# Minibinder mutations against a Microbacteriaceae DUF488 domain-containing protein

The target was a DUF488 domain-containing protein from Microbacteriaceae.

Target sequence: MTTIHVKRIRDAADASDGTRILVNRLWPRGISKERAALTMWLKEITPSNELRKAYHGGELDADAFAAAYRGELEADDEARAEARVELRRLLAEHETVTLLFDAANTEFNHATVLREWILEGGLDATR

Starting minibinder: NEEDEEKPMTSEERKALYQEAIKFLMQGDKRGAYRYLRENGMSAKRSRLIVLLFYPYAQSLKR

Predicted structure:
Amino acid sequence: MTTIHVKRIRDAADASDGTRILVNRLWPRGISKERAALTMWLKEITPSNELRKAYHGGELDADAFAAAYRGELEADDEARAEARVELRRLLAEHETVTLLFDAANTEFNHATVLREWILEGGLDATR
Amino acid sequence: NEEDEEKPMTSEERKALYQEAIKFLMQGDKRGAYRYLRENGMSAKRSRLIVLLFYPYAQSLKR
């Protein structure tokens, strides 16, 4: 069973992170490729621009954001499906995966929602 | 502007409106969901966003 961590990309990389996956739609400002030390940048697993703007613009509370994002994670479009395949492969091939985010709230953000969705079996239920 | 006019709501009240709107969306009734949210005091802007953003979620509940 793969261990899944969530971590700020701005925190120092550590060997305990295992496979480091950036789950931000945009590259984090001020972070070099060397500092990021990424295995993969998985842009298409992240919330849509519309969802991100609605949440950060105050139109959605946390529960509404989480519900909407789960719906996007399960969408049938090709880009989402390919991102899910890549994520499944990384989880199957590695003992430890760290989902890296750049958000002010470290207790709740899209990466925490993604982790919970995976742990609940959401990823395995999609194709 | 008029698109931003909205009845004050608690988090609990808003959650209840979302849950009912989702029932409309599970049936594919986007106009019904929008109308329901508007009739309960949600702004036009937020009502359109909720319909747009919750539709994929509502579809996932049918599976």
């Amino acid at each position: 069973m793969t261990t899944i961590h969530v971590k700020r990309i701005r925190d120092a990389a550590d060997a305990s992170d295992g496979t480091r996956i950036l789950v931000n739609r945009l590259w984090p400002r001020g972070i070099s490729k060397e500092r990021a030390a990424l295995t993969m940048w998985l842009k298409e697993i992240t919330p849509s621009n519309e969802l991100r703007k609605a949440y950060h613009g105050g139109e959605l509370d946390a529960d509404a954001f989480a519900a909407a994002y789960r719906g996007e994670l399960e969408a049938d479009d090709e880009a989402r499906a390919e991102a899910r395949v890549e994520l499944r492969r990384l989880l199957a091939e590695h003992e430890t995966v760290t989902l890296l985010f750049d958000a002010a709230n470290t207790e709740f953000n899209h990466a925490t929602v993604l982790r919970e969705w995976i742990l609940e079996g959401g990823l395995d239920a999609t194709r | 502007n008029e698109e931003d006019e909205e009845k004050p709501m608690t988090s609990e009240e808003r959650k209840a409106l979302y849950q009912e709107a989702i029932k409309f969306l599970m049936q594919g009734d986007k106009r019904g969901a929008y109308r329901y949210l508007r009739e309960n005091g949600m702004s036009a802007k937020r009502s359109r966003l909720i319909v747009l953003l919750f539709y994929p979620y509502a579809q996932s509940l049918k599976r």

All structures and effects on binding described here are a model's predictions, presumably reasonable guesses but not measurements.

## 1. Pro56→Leu

Pro56→Leu, in the binder's third helix, was predicted to destabilize the complex. Proline had rested against the target's Gly71, where the lack of a side chain lets a partner come close to the helix backbone. Leucine kept that contact and reached the target's Glu72, while the binder's Lys45 stopped packing against the target's Glu59. These shifts did not clearly explain the result, and the starting design was kept.

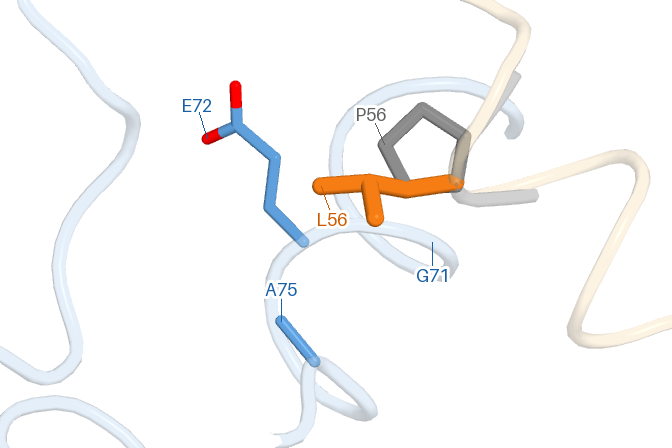
Pro56→Leu near the target's Gly71, Glu72 and Ala75, with the old side chain in gray, the new one in orange and target residues in blue. Throughout, dashed lines are the polar contacts of just the one model drawn; only those that persist from model to model count as bonds in the text.

## 2. Arg46→Asp

With Arg46→Asp, also in the third helix, the design was expected to be a weaker binder. Arginine had gripped a target loop, hydrogen bonding to the backbone of Gly58 and Glu59, lying against Glu59 and forming a salt bridge with it. Aspartate lost all of this and put a negative charge beside the glutamate. The binder's Lys45 and Leu49 also let go of Glu59.

New contacts, from the binder's Lys15 to the target's Asp63 and from its Tyr18 and Phe54 to the target's Leu60, apparently could not compensate. Arg46 stayed.

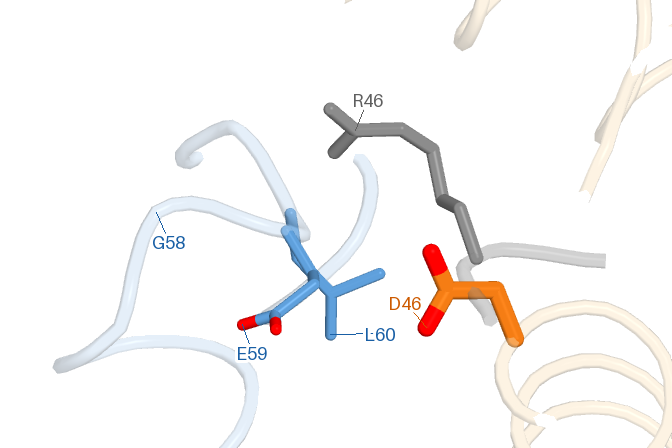
Arg46→Asp beside the target's Gly58, Glu59 and Leu60.

## 3. Ser60→Asp

Ser60→Asp was computed to be highly unfavorable, and was dropped. The serine, late in the binder's third helix, had touched the target's Glu74 and made a hydrogen bond to it. The mutant could not be placed reliably on the target, so its contacts were unknown. Charge repulsion was a plausible cause, since a hydroxyl can donate a hydrogen bond to glutamate, whereas a second carboxylate tends to push it away.

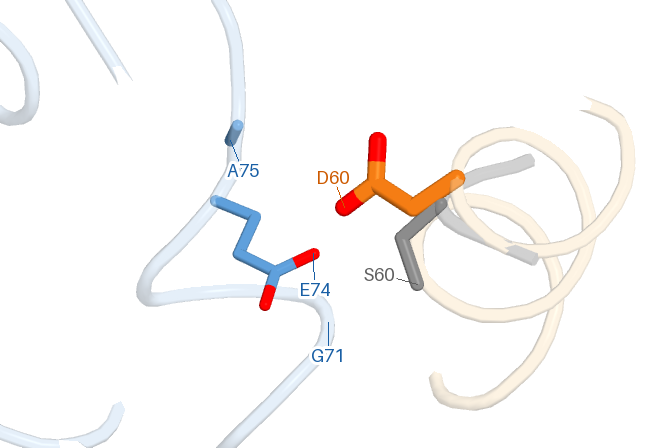
Ser60→Asp near the target's Gly71, Glu74 and Ala75, with the mutant superimposed on the earlier design's pose.

## 4. Arg46→Tyr

The Arg46→Tyr mutant was expected to bind more weakly than the starting design, which remained the best design so far. Its position on the target was uncertain. Tyrosine is long and can donate a hydrogen bond, but it has no positive charge to pair with the target's Glu59. Its single hydroxyl was probably also a poor substitute for arginine's guanidinium group along the loop backbone.

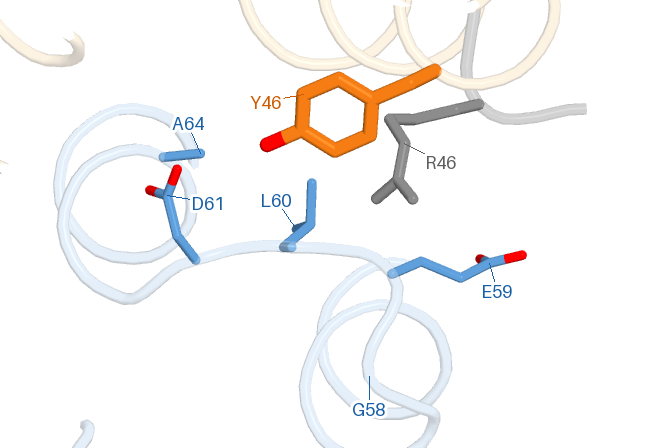
Arg46→Tyr with the target's Gly58, Glu59, Leu60, Asp61 and Ala64.

## 5. Lys15→Tyr

Lys15→Tyr, in the binder's first helix, was computed to be about neutral. Lysine had only grazed the target's Asp63. Tyrosine lay along the target loop from Glu59 to Asp61 and hydrogen bonded to the backbone of Leu60 and Asp61.

Elsewhere, the binder's Tyr18 left the target's Ala64 for a hydrogen bond to the Glu59 backbone, and its Phe54 reached the target's Leu60. Its Lys45 lost both packing and the salt bridge with Glu59. Gains and losses may have cancelled, and the mutation was not adopted.

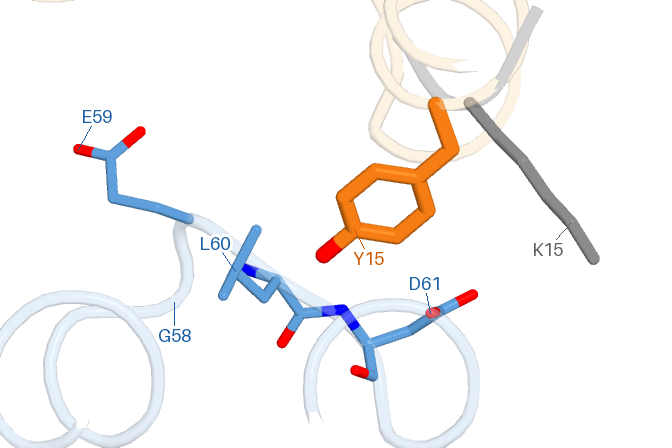
Lys15→Tyr along the target's Gly58, Glu59, Leu60 and Asp61, with the earlier binder superimposed on the new pose.

## 6. Leu53→Arg

Leu53→Arg was predicted to destabilize the complex severely. This third-helix leucine had packed against Glu50 and Leu51 of a target helix, and without it no dependable binding arrangement emerged. The target's Glu50 might have seemed a natural partner for arginine, but the result suggested that the site needed nonpolar packing. A charged group is costly to strip of water and press against a leucine. The binder kept Leu53.

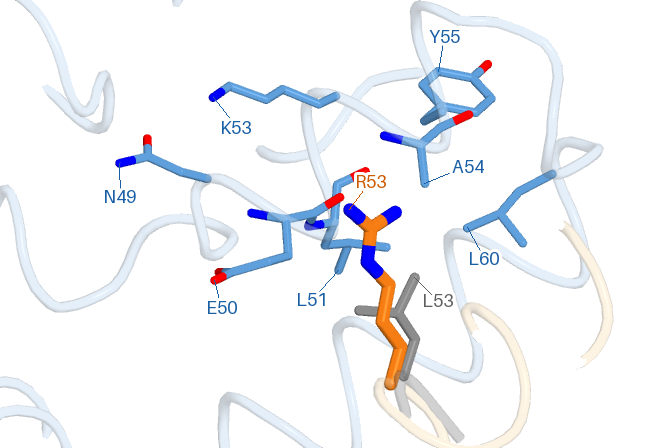
Leu53→Arg among target residues including Glu50, Leu51, Ala54 and Leu60, with the mutant overlaid on the earlier design's pose.

## 7. Arg46→Trp

Arg46→Trp was computed to be unfavorable and was set aside. Tryptophan still lay against the target's Glu59, but it made neither arginine's salt bridge nor its backbone hydrogen bonds. The neighboring binder residue, Lys45, also lost its hold on Glu59, although the binder's Lys15 gained a salt bridge with the target's Asp63. Covering the loop with a large ring seemed not to replace matching its charge and polar groups.

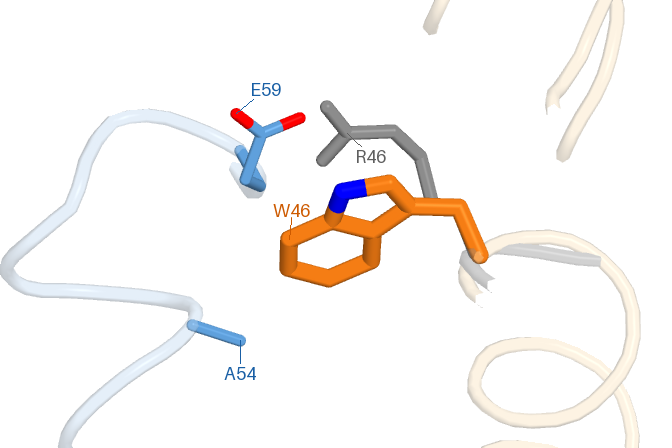
Arg46→Trp near the target's Ala54 and Glu59, with the earlier binder overlaid on the new pose.

## 8. Leu49→Gly

A much weaker binder was expected from Leu49→Gly. The leucine, one helical turn from Arg46 in the binder, had packed against the target's Ala54 and Glu59. The model could not settle on a placement for the mutant. Glycine removes the whole side chain and also makes a helix less stable, so lost packing, a loosened third helix or both could have been responsible. The starting design was retained.

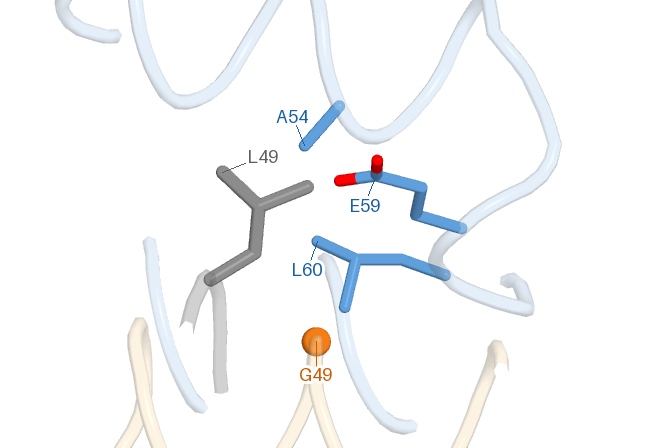
Leu49→Gly facing the target's Ala54, Glu59 and Leu60.

## 9. Pro56→His

Pro56→His was predicted to leave the stability of the complex roughly unchanged. Histidine preserved proline's contact with the target's Gly71 and extended to Ala75. On the binder, Lys15 gained a salt bridge to the target's Asp61, Leu52 met the target's Glu50, and Tyr18 traded the target's Ala64 for a hydrogen bond to the Glu59 backbone. The binder's Lys45 came away from Glu59.

Position 56 thus appeared to tolerate a larger residue, though the contacts did not show why histidine fared better than leucine. Proline was kept.

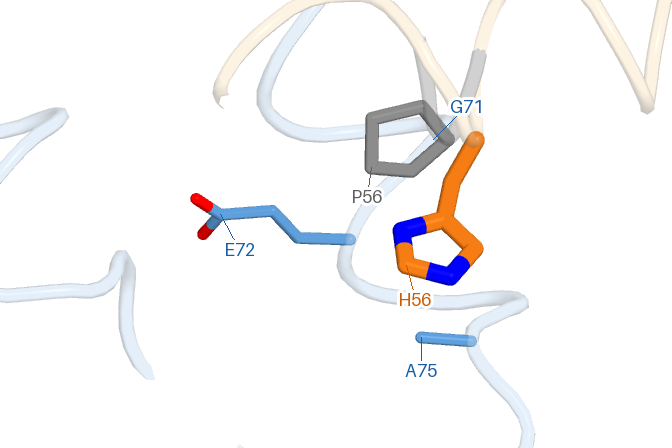
Pro56→His next to the target's Gly71, Glu72 and Ala75.

## 10. Arg46→Glu

Arg46→Glu was computed to be strongly unfavorable, and the mutant had no trustworthy position on the target. Like aspartate, glutamate could not donate arginine's hydrogen bonds and carried the same charge as the target's Glu59. Its longer reach may have made the repulsion worse, though no reliable structure supported that idea. Acidic and aromatic replacements had all fallen short, and Arg46 remained.

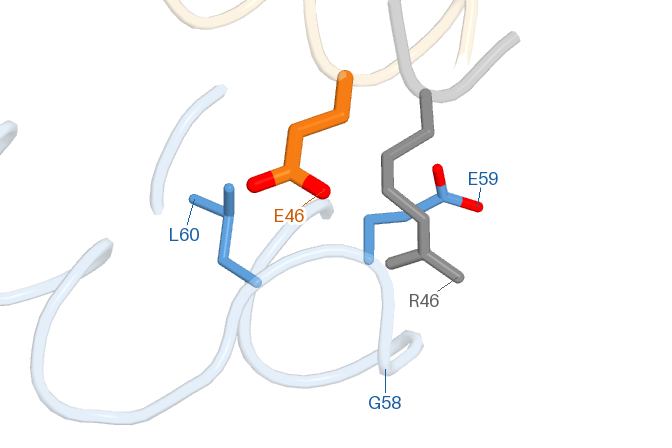
Arg46→Glu beside the target's Gly58, Glu59 and Leu60.

## 11. Leu53→Ala

The Leu53→Ala mutant was expected to be a far weaker binder and was discarded. How it would sit on the target was unresolved. Alanine is nonpolar and favors helices, so neither added charge nor poor helix formation was a likely cause. More probably, its methyl group was too short to fill the space that leucine had occupied against the target's Glu50 and Leu51.

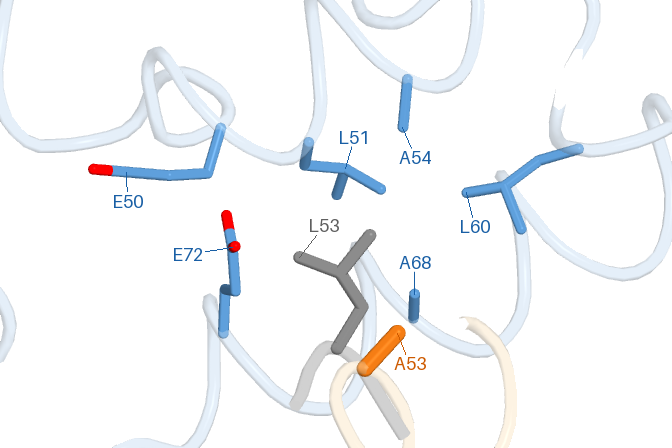
Leu53→Ala with surrounding target residues, including Glu50, Leu51, Ala54 and Leu60.

## 12. Leu53→Ile

For Leu53→Ile, the computed effect was close to neutral. Isoleucine maintained the packing against the target's Glu50 and Leu51 and also touched its Leu60. The binder's Leu52 and Phe54 picked up the target's Glu50 and Leu60, respectively. As in mutants 5 and 9, the binder's Tyr18 moved from the target's Ala64 to the Glu59 backbone, and its Lys45 released Glu59.

A branched, nonpolar side chain of leucine's size seemed to be enough here. With no clear gain, the starting design remained the best design so far.

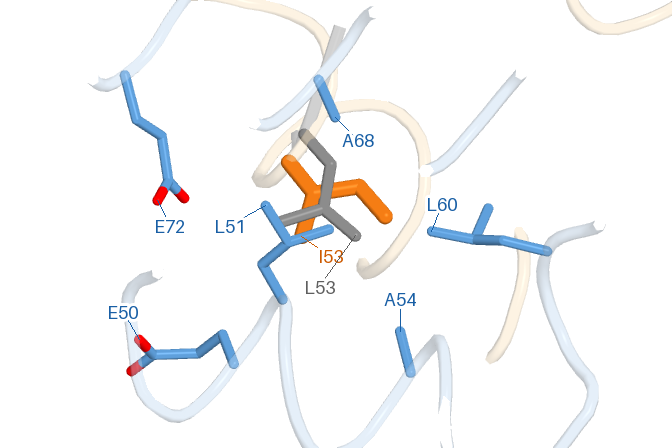
Leu53→Ile among target residues including Glu50, Leu51, Ala54 and Leu60.

## 13. Phe54→Leu

Phe54→Leu, in the binder's third helix, was predicted to stabilize the complex. Phenylalanine had rested on the target's Ala64 and Ala68, whereas leucine sat on Ala67 and Ala68. The binder's Ile50 also came into contact with the target's Leu60. Alanines make a shallow, nonpolar surface on a helix, and the smaller side chain may have fitted it better than a rigid ring.

The gain came even though the binder's Tyr57 lost contact with the target's Gly71 and its Ser60 parted from the target's Glu74. The serine's hydrogen bond therefore looked dispensable, which favored repulsion as the explanation for mutant 3. This mutant became the best design so far.

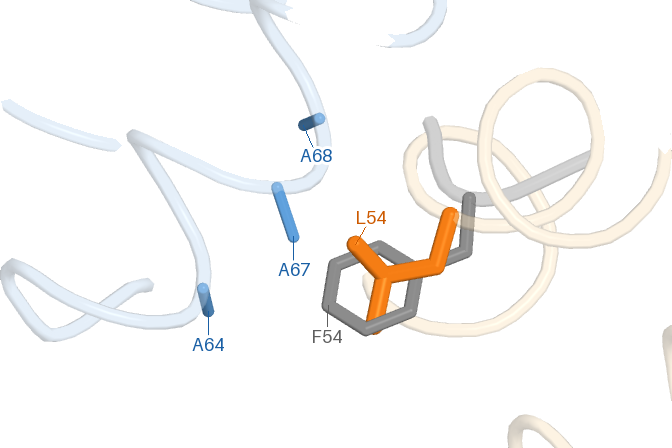
Phe54→Leu against the target's Ala64, Ala67 and Ala68.

## 14. Pro8→Asn

Adding Pro8→Asn to the Leu54 design was predicted to make little difference. The position lay in a loop near the binder's N-terminus, and neither residue made lasting contact with the target. Any extra flexibility there apparently mattered little to the interface, and the mutation was not carried forward.

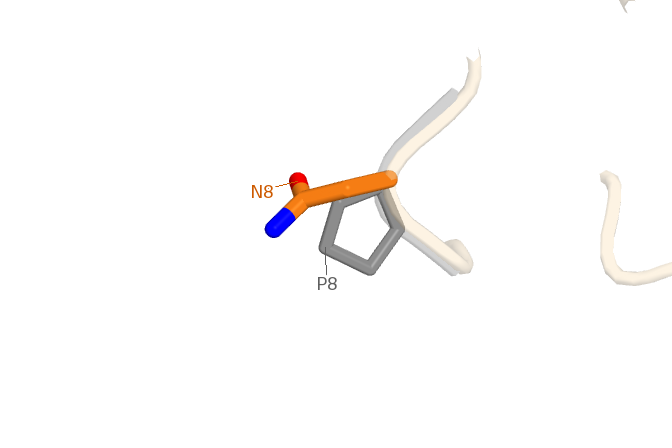
Pro8→Asn, with no target residue near enough to be shown.

## 15. Tyr57→His

Tyr57→His was expected to make the Leu54 design a much weaker binder. The third-helix tyrosine had packed against the target's Ala67 and Arg70. Histidine kept Ala67 and hydrogen bonded to its backbone but no longer reached Arg70, while the binder's Ser60 regained its hydrogen bond to the target's Glu74.

The smaller, more polar ring may have covered the target helix less well, although the contact changes were modest for so large an effect. The added hydrogen bonds did not offset the loss, and Tyr57 stayed.

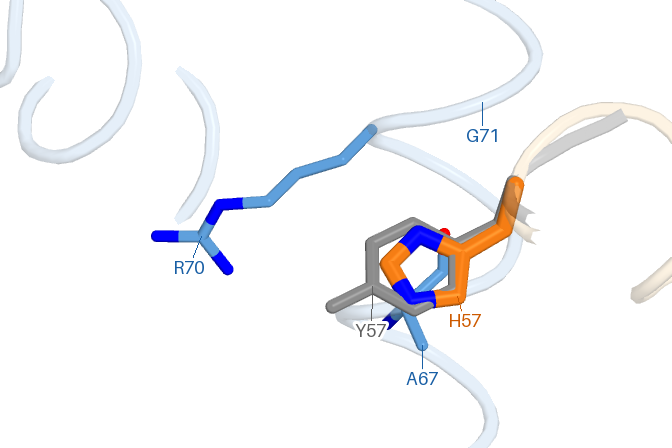
Tyr57→His near the target's Ala67, Arg70 and Gly71.

## 16. Leu53→Met

Leu53→Met was computed to be unfavorable relative to the best design so far. In that design, leucine packed against the target's Leu51, and methionine did the same. The binder's Tyr18 even gained a hydrogen bond to the target's Asp61, and its Leu49 gained packing on the target's Ala54 and Leu60.

The contacts therefore offered no explanation. Methionine's flexible, unbranched chain may have filled the site less snugly than leucine or isoleucine. The Leu54 design was kept unchanged.

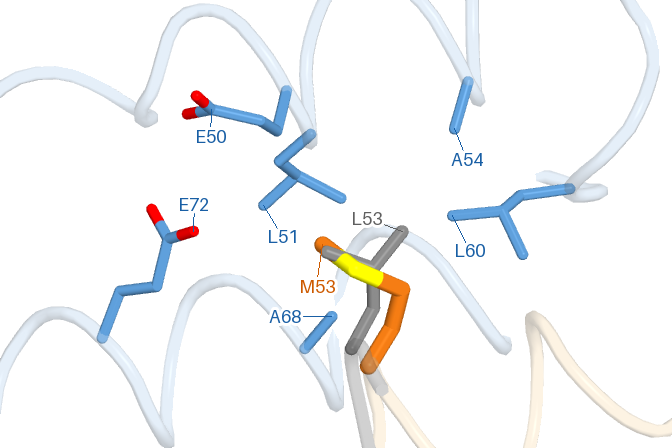
Leu53→Met with nearby target residues, including Glu50, Leu51, Ala54 and Leu60.

## 17. Arg14→Met

Arg14→Met, in the binder's first helix, was predicted to stabilize the complex greatly. Arginine had only brushed the target's Asp61, and methionine made no persistent contact with the target. The changes appeared elsewhere. One turn along the binder's helix, Tyr18 formed hydrogen bonds to the target's Asp61 and to the backbone of its Ala64. The binder's Arg46 recovered its salt bridge with the target's Glu59, while its Tyr57 lost contact with the target's Arg70.

The benefit was probably indirect, perhaps because the first helix settled better against the target. The Tyr18 bond to Asp61 was unlikely to be the whole reason, since mutant 16 had it too. The mutation was kept.

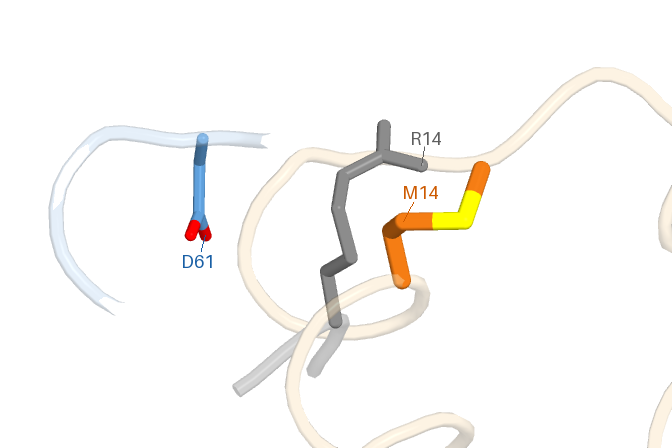
Arg14→Met near the target's Asp61.

## The final design and what the target favors

The best design overall combined Phe54→Leu and Arg14→Met. It was expected to be a much stronger binder than the starting design, and its interface was modelled with confidence.

Final minibinder: NEEDEEKPMTSEEMKALYQEAIKFLMQGDKRGAYRYLRENGMSAKRSRLIVLLLYPYAQSLKR

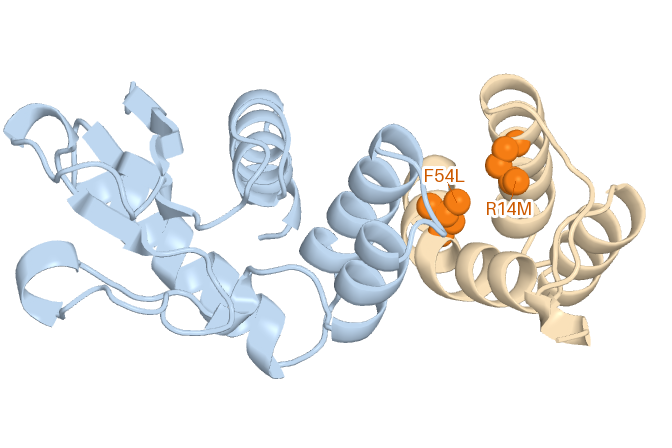
The whole final complex, with the target in pale blue, the binder in pale orange and the side chains that differ from the start as orange spheres.

The predictions favored a binder whose third helix combined a charged anchor with a row of packing residues. The anchor was Arg46, which paired with the target's Glu59 and hydrogen bonded to the backbone of its Gly58 and Glu59. The binder's Lys45 also paired with Glu59, but that contact could be lost with little net effect.

For packing, the predictions favored Leu49 against the target's Glu59, leucine or isoleucine at 53 against its Glu50 and Leu51, and leucine over phenylalanine at 54 against its Ala67 and Ala68. Tyr57 was preferred to histidine on the target's Ala67, even though its Arg70 contact proved dispensable. Proline and histidine were both accepted at 56, opposite the target's Gly71.

In the binder's first helix, Tyr18 engaged the target's Asp61 and Ala64, although it was never mutated to test its importance. Lys15 paired with the target's Asp63, and tyrosine had been tolerated there. Methionine was strongly favored over arginine at 14, despite making no steady contact itself.

The predictions argued against acidic binder residues at 46 and 60, which faced target glutamates, and against aromatic rings at 46. They also disfavored glycine at 49, leucine at 56, and small, charged or unbranched side chains at 53. Extra contacts alone were a poor guide, and matching charge and shape at the main positions appeared to matter more.